Mutating a nanobody against a CopC family protein

The starting design is a nanobody that sits with its CDRs and part of its framework against a loop and neighbouring strands of a copper resistance CopC family protein from Solirubrobacterales. All structures and binding effects here are predictions, not measurements.

Target sequence: MRSASARASLPAARGTAAALAVLGTLALGVATADAHTEVSSTSPRAGGTASTSVQTVKVTFTGQVKSGTIVVTRGGTTVSRGRGGLDQTNVKRIKVGLRSGLKAGRYTARWTAVAADGHHQSGSFTFRLKKR

Starting nanobody: QVQLQESGGGSVQAGGSLKLSCAASGRSISTYDIGWFRQAPGQDREFVATIEWGGDTDYADSVKGRFTISRDNAKNTGYLQMNSLKPEDTAVYYCAAQRASSYGGELSDYYWGQGTQVTVSS

Predicted structure:
Amino acid sequence: MRSASARASLPAARGTAAALAVLGTLALGVATADAHTEVSSTSPRAGGTASTSVQTVKVTFTGQVKSGTIVVTRGGTTVSRGRGGLDQTNVKRIKVGLRSGLKAGRYTARWTAVAADGHHQSGSFTFRLKKR
Amino acid sequence: QVQLQESGGGSVQAGGSLKLSCAASGRSISTYDIGWFRQAPGQDREFVATIEWGGDTDYADSVKGRFTISRDNAKNTGYLQMNSLKPEDTAVYYCAAQRASSYGGELSDYYWGQGTQVTVSS
């Protein structure tokens, strides 16, 4: 019977914690800030163009978030419904619904998020909508 | 309002496949995002996959390439196809749904099923 410890080519941090400790100890505040506060993607893409039929704006992070908000405006007029929040089906994402009847033009999304480690972050991005 | 019922769980050998279903009743889920989570004994509930009301998907790294989430709005049902199953996939699998337009303030707009057991033997 092979020893799991032998296989655990797993570094000395040993066993369970070793690999994740090595990778996870990079998790000094620096690593967690990088992992938990970085935006991985947006939908619509930041600086991109999407259809006026879009119904949701999303911000996806590299790590898990606990909460957040998104407000979307066009020319100072709010087009998002409510404040948005954590995607209850994807723990790395916040999102907000948009009202119907969106016009072509430039939109701004402003967001806040609280990472799993409690750090607060905020940002913004723009996108354009056009009819097909 | 929305009730979710998982089915399709069971026991399989490593390398096998199972397809889970999440049948919704009460309301149409066409405007809901659907997610799958799992919980093994002694562990926290873990994200598995999500499919948005518009069809976009996302997966946990541990299941990418092996699991496929899908939905059939006409049948009011979400699915999780699980291929190349491993013993570490053993868990109770839960379906979740949240209305796409109701984020951050409407606690009554998300729902969980009761779970279905998946057991993968080596």

Numbering is sequential along each chain, with no antibody scheme. The binder's Phe37, Phe47 and Thr50 gather around target Thr89, while its Asp58 hydrogen-bonds to target Asn90 and its Gln98 and Tyr110 rest against target Gln88. Binder Asp33 forms a salt bridge with target Lys95, as does binder Glu52 with target Lys58 and Arg93. Each step mutates the baseline, meaning the best nanobody so far.

Step 1 makes T50N and G104H, giving a poorer predicted binder. Binder Thr50 had hydrogen-bonded to target Thr89, and binder Gly104 to target Gly84, backbone to backbone. The variant cannot be placed reliably, so its contacts are unknown, but larger side chains could disturb either site. The baseline stays.

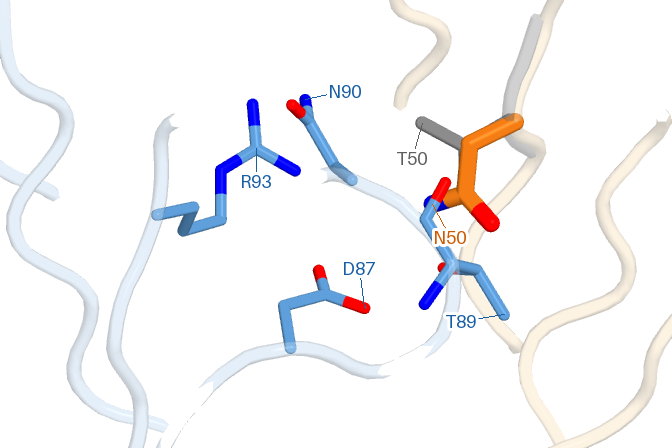
T50N overlaid on the baseline pose, with the old side chain gray, the new one orange and target Asp87, Thr89, Asn90 and Arg93 blue. Here and below, any dashes link polar atoms that lie close in one sampled model; the text goes by what most predictions agree on, which may be fewer bonds.

Step 2 combines I34V, G35L and G104D, and the model finds binding less likely. In the baseline, binder Ile34 and Gly35 only graze target Thr89. No dependable pose emerges. Leucine may crowd the target loop, or aspartate may disfavor the backbone shape that glycine allows at 104.

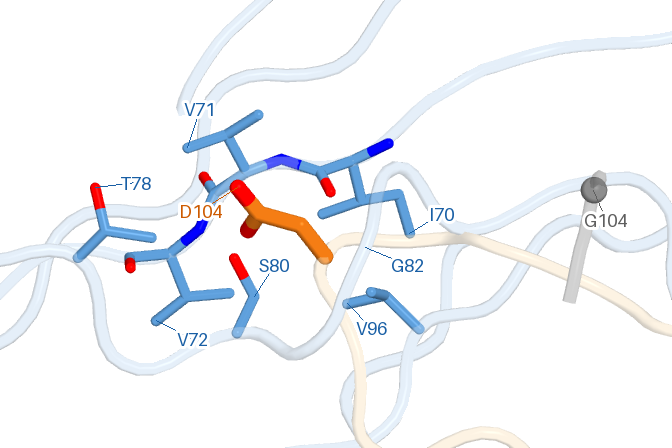
G104D overlaid on the baseline pose, with target residues including Thr78, Ser80 and Gly82.

Step 3 tries I34T, E52Q, Y59I and S101N, and the result is a poorer predicted binder. Of the replaced residues, only Glu52 had substantial contacts, pairing with target Lys58 and Arg93. Glutamine keeps the shape but removes the charge, a plausible cost, although the variant's placement is too uncertain to confirm it.

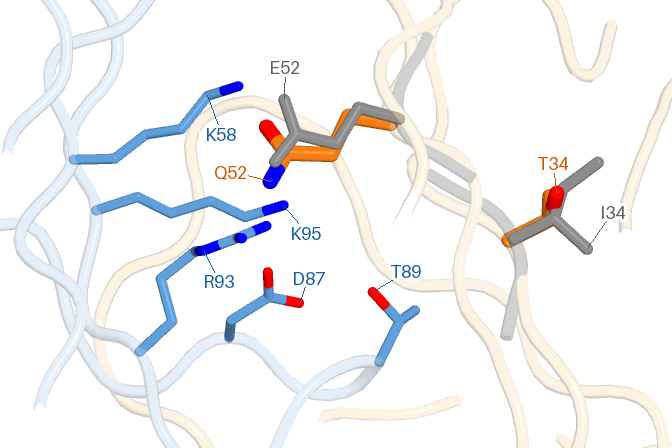
E52Q and I34T overlaid on the baseline pose, with target Lys58, Thr89 and Arg93.

Step 4, T50F with S101V, leaves the design less likely to bind, by the model. Phenylalanine replaces a small hydrogen-bonding partner of target Thr89 with a bulky ring. That seems a likelier cause than losing binder Ser101, which only brushes target Gly97, but there is no trustworthy pose to check. The starting design remains the baseline.

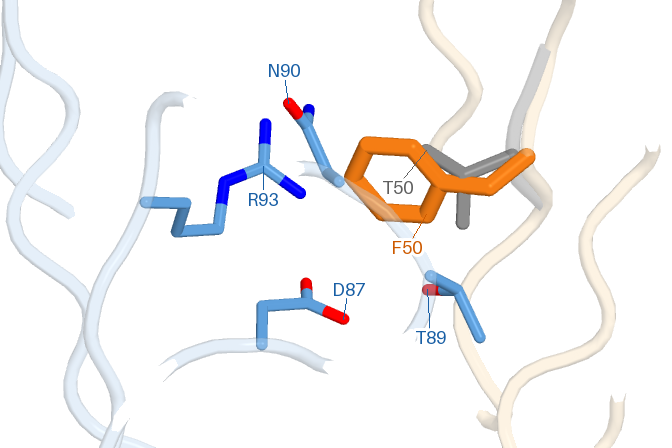
T50F overlaid on the baseline pose, with target Asp87, Thr89, Asn90 and Arg93.

Step 5 makes T50S and Q98E, giving a far better predicted binder. Binder Ser50 hydrogen-bonds to target Asn90 instead of Thr89. Binder Glu98 keeps glutamine's hydrogen bond to the target Gln88 backbone and adds a salt bridge to target Lys95, despite the target's acidic Asp87 nearby. Meanwhile, binder Asp33 switches from target Lys95 to Lys58, and binder Ser102 gains a hydrogen bond to target Lys95. Better charge pairing and an easier fit against the loop may both contribute. The pair is carried forward.

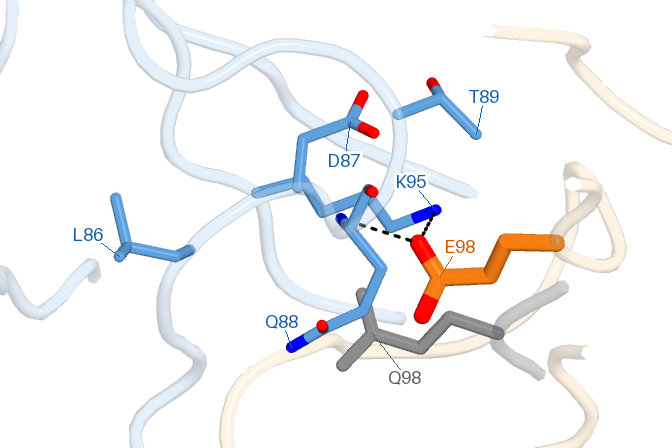
Q98E with target Leu86, Asp87, Gln88, Thr89 and Lys95.

Step 6 introduces S50K and Y103K, and modelled binding becomes far less likely. The baseline has Ser50 bonded to target Asn90 and Tyr103 lying against target Arg81. The variant finds no clear pose. Long, positive side chains probably suit this lysine- and arginine-rich surface badly, and neither is kept.

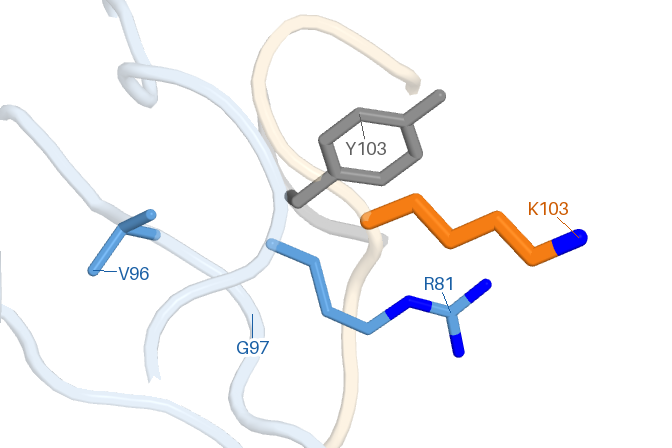
Y103K with target Arg81, Val96 and Gly97.

Step 7 pairs G35E with Y59F and yields a much poorer predicted binder. Binder Tyr59 makes a backbone hydrogen bond to target Lys92, which phenylalanine could in principle keep. Suspicion therefore falls on putting a charged side chain beside target Thr89, where glycine had none, though the new arrangement is unresolved.

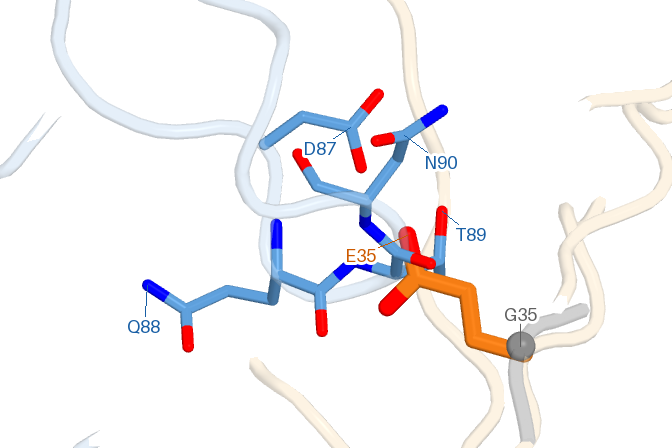
G35E overlaid on the baseline pose, with target Asp87, Gln88, Thr89 and Asn90.

Step 8 brings D33N, S102N, Y103K and E106I, and the design is far less likely to bind, by the model. Binder Asn33 still touches target Thr89 but lacks the salt bridge to target Lys58, and binder Asn102 loses the hydrogen bond to target Lys95. The new lysine stays against target Arg81, while the isoleucine has no lasting contact. The pose shifts, bringing binder Glu52 near target Asp87 and breaking binder Ala100's backbone hydrogen bond to target Thr56. Worse charge matching may explain the drop.

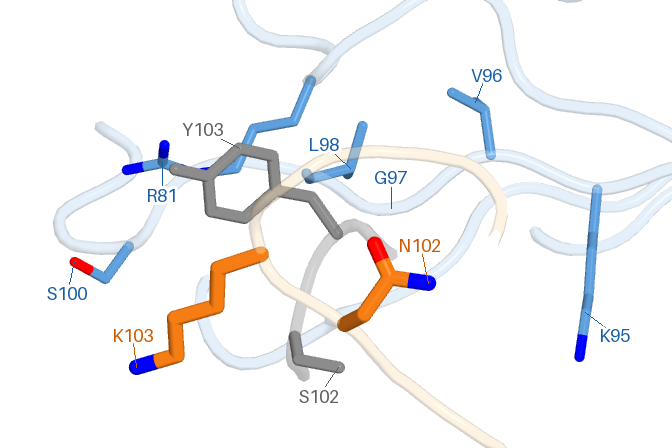
Y103K and S102N with target Arg81, Lys95, Val96 and Gly97.

Step 9 tests S30I, I34T and A100I, producing a far poorer predicted binder. Contacts at binder positions 30 and 34 are unchanged. Binder Ile100, however, leans on target Lys95 and Val96 and gives up alanine's backbone hydrogen bond to target Thr56. Target Lys95 also exchanges binder Ser102 for Asp33 as a partner. The added bulk may cost more in polar contacts than it returns in packing. The step 5 baseline stands.

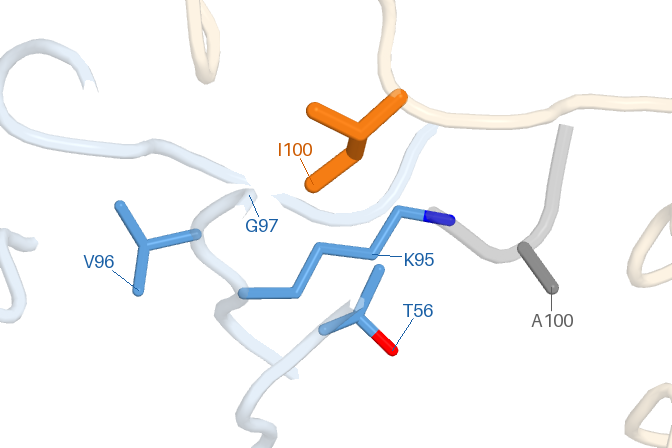
A100I with target Thr56, Lys95, Val96 and Gly97, the old binder overlaid on the new pose.

Step 10 combines W53D, S102N, Y103W and Y110L, and the model finds binding more likely. Binder Trp103 takes over tyrosine's contact with target Arg81, and binder Leu110 does likewise at target Gln88. Position 53 has no stable partner just before or after the change. Binder Asn102 only skims target Lys95, while binder Glu98 gains a further hydrogen bond to target Gln88. That bond, a broader ring against arginine or the extra negative charge could each help. All four mutations join the baseline.

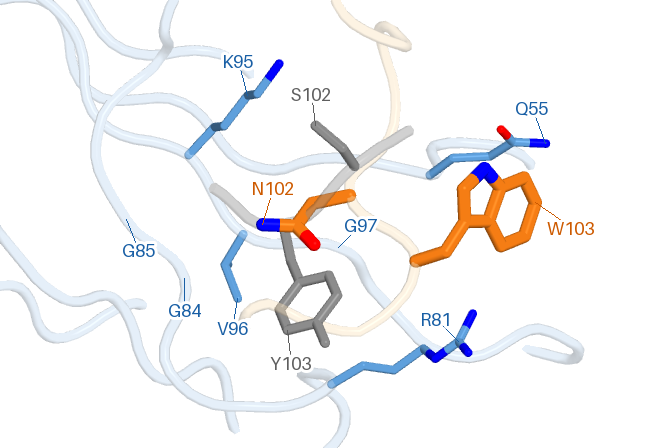
Y103W and S102N with target Arg81, Lys95 and their neighbours, the old binder overlaid on the new pose.

Step 11 makes G35A, S50Q and E98Y, and the predicted binder is much poorer. Tyrosine cannot reproduce binder Glu98's salt bridge to target Lys95, and the other mutations add bulk beside target Thr89 and Asn90. Without a credible pose, any of them could be responsible.

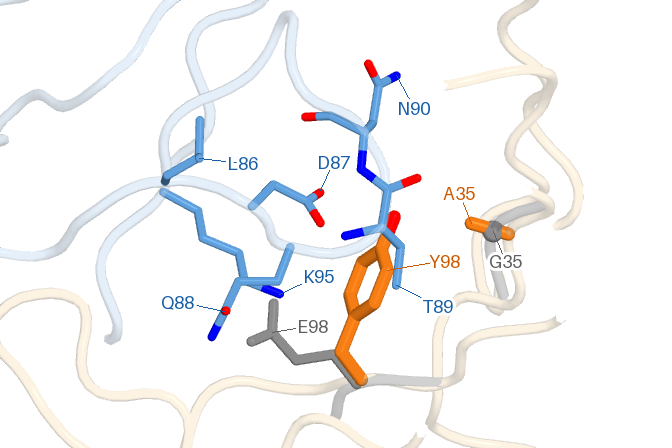
E98Y and G35A overlaid on the baseline pose, with target Gln88, Thr89, Asn90 and Lys95.

Step 12, G35N with G105E, makes binding far less likely in the model. Binder Gly35 lies at the edge of contact with target Thr89, while binder Gly105 has no consistent partner. The variant's position is uncertain. Lost room at 35 would fit the earlier substitutions there, but reduced CDR3 flexibility is also possible.

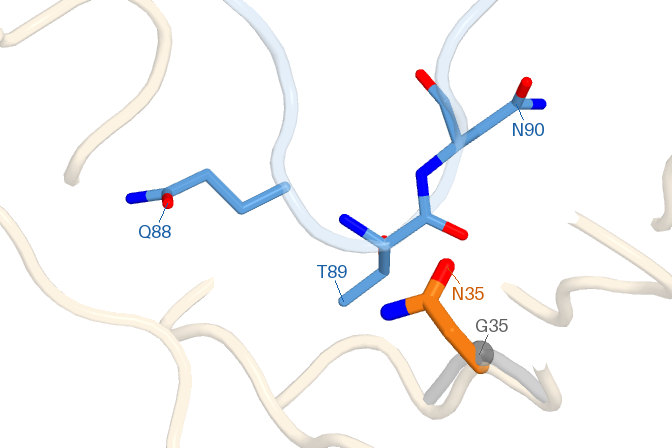
G35N overlaid on the baseline pose, with target Gln88, Thr89 and Asn90.

Step 13 tries S50Y, W103S and G105R, giving a far poorer predicted binder. The mutations put a large ring where serine bonded to target Asn90, remove the ring against target Arg81 and add positive charge facing a basic surface. Each is a plausible liability, though the model offers no firm pose to separate them.

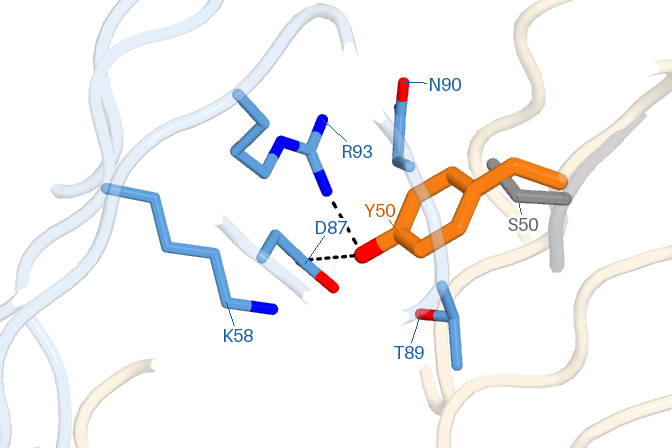
S50Y with target Lys58, Asp87, Thr89, Asn90 and Arg93.

Step 14 introduces D58V and A97P, and the design is much less likely to bind, by the model. Binder Asp58 had a hydrogen bond to target Asn90 and a salt bridge to target Lys92, which valine's side chain cannot make. Binder Ala97 hardly meets the target, but proline could distort the base of CDR3. No convincing pose appears, and the step 10 baseline stays.

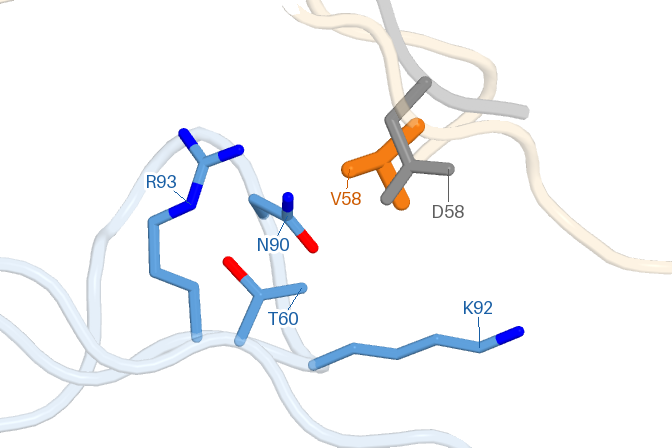
D58V with target Thr60, Asn90, Lys92 and Arg93.

Step 15 brings I34T, E52D and A96V, and the result is a better predicted binder. Binder Val96 rests against target Thr89, which alanine scarcely reached, while position 34 remains marginal. The shorter binder Asp52 keeps the salt bridge to target Lys58 but lets go of target Arg93, and binder Asp53 now pairs with that lysine too. Binder Ser101 gains a backbone hydrogen bond to target Thr56, while binder Glu98 loses its extra bond to target Gln88. Snugger packing and acids gathered around the lysine may outweigh the losses. All three mutations are kept.

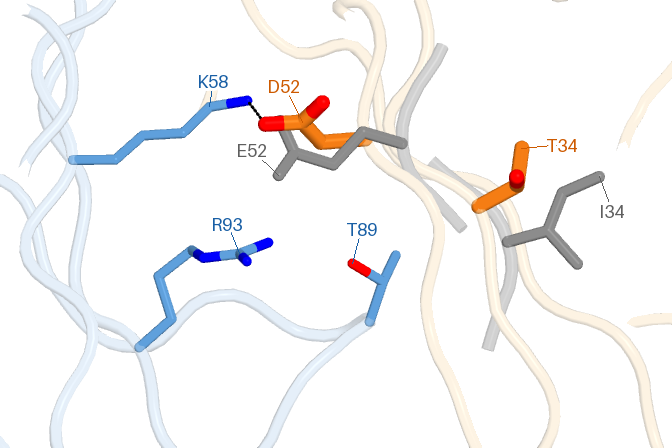
E52D and I34T with target Lys58, Thr89 and Arg93.

The step 15 design is the best overall, a far better predicted binder than the start, with a confidently modelled interface. It carries I34T, T50S, E52D, W53D, A96V, Q98E, S102N, Y103W and Y110L.

Final nanobody: QVQLQESGGGSVQAGGSLKLSCAASGRSISTYDTGWFRQAPGQDREFVASIDDGGDTDYADSVKGRFTISRDNAKNTGYLQMNSLKPEDTAVYYCVAERASNWGGELSDLYWGQGTQVTVSS

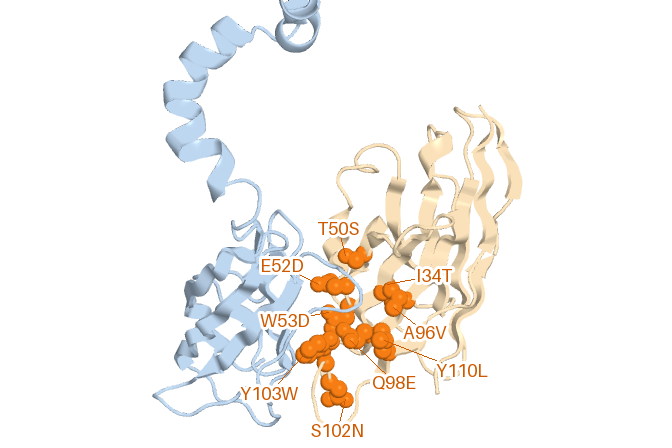
The final complex, with the target pale blue, the binder pale orange and side chains that differ from the start as orange spheres.

The predictions favor a binder that cradles the target loop from Gln88 to Val91. Hydrophobic binder residues Phe37, Phe47, Val96 and Leu110 supply the packing, and a small hydroxyl at position 50 reaches target Asn90. Around that core they favor acids on the binder: Asp33, Asp52 and Asp53 for target Lys58, Asp33 and Glu98 for target Lys95, Asp58 for target Lys92, and Glu106 for target Arg81. They also lean toward an aromatic at binder position 103 and a small residue at 100 that preserves the backbone hydrogen bond to target Thr56.

Every step changes several residues, so preferences at single positions are inferences. With that caution, the predictions argue against replacing the binder's glycines at 35, 104 and 105, going larger than threonine at 50, neutralizing the interface acids, or adding positive charge against this already basic face.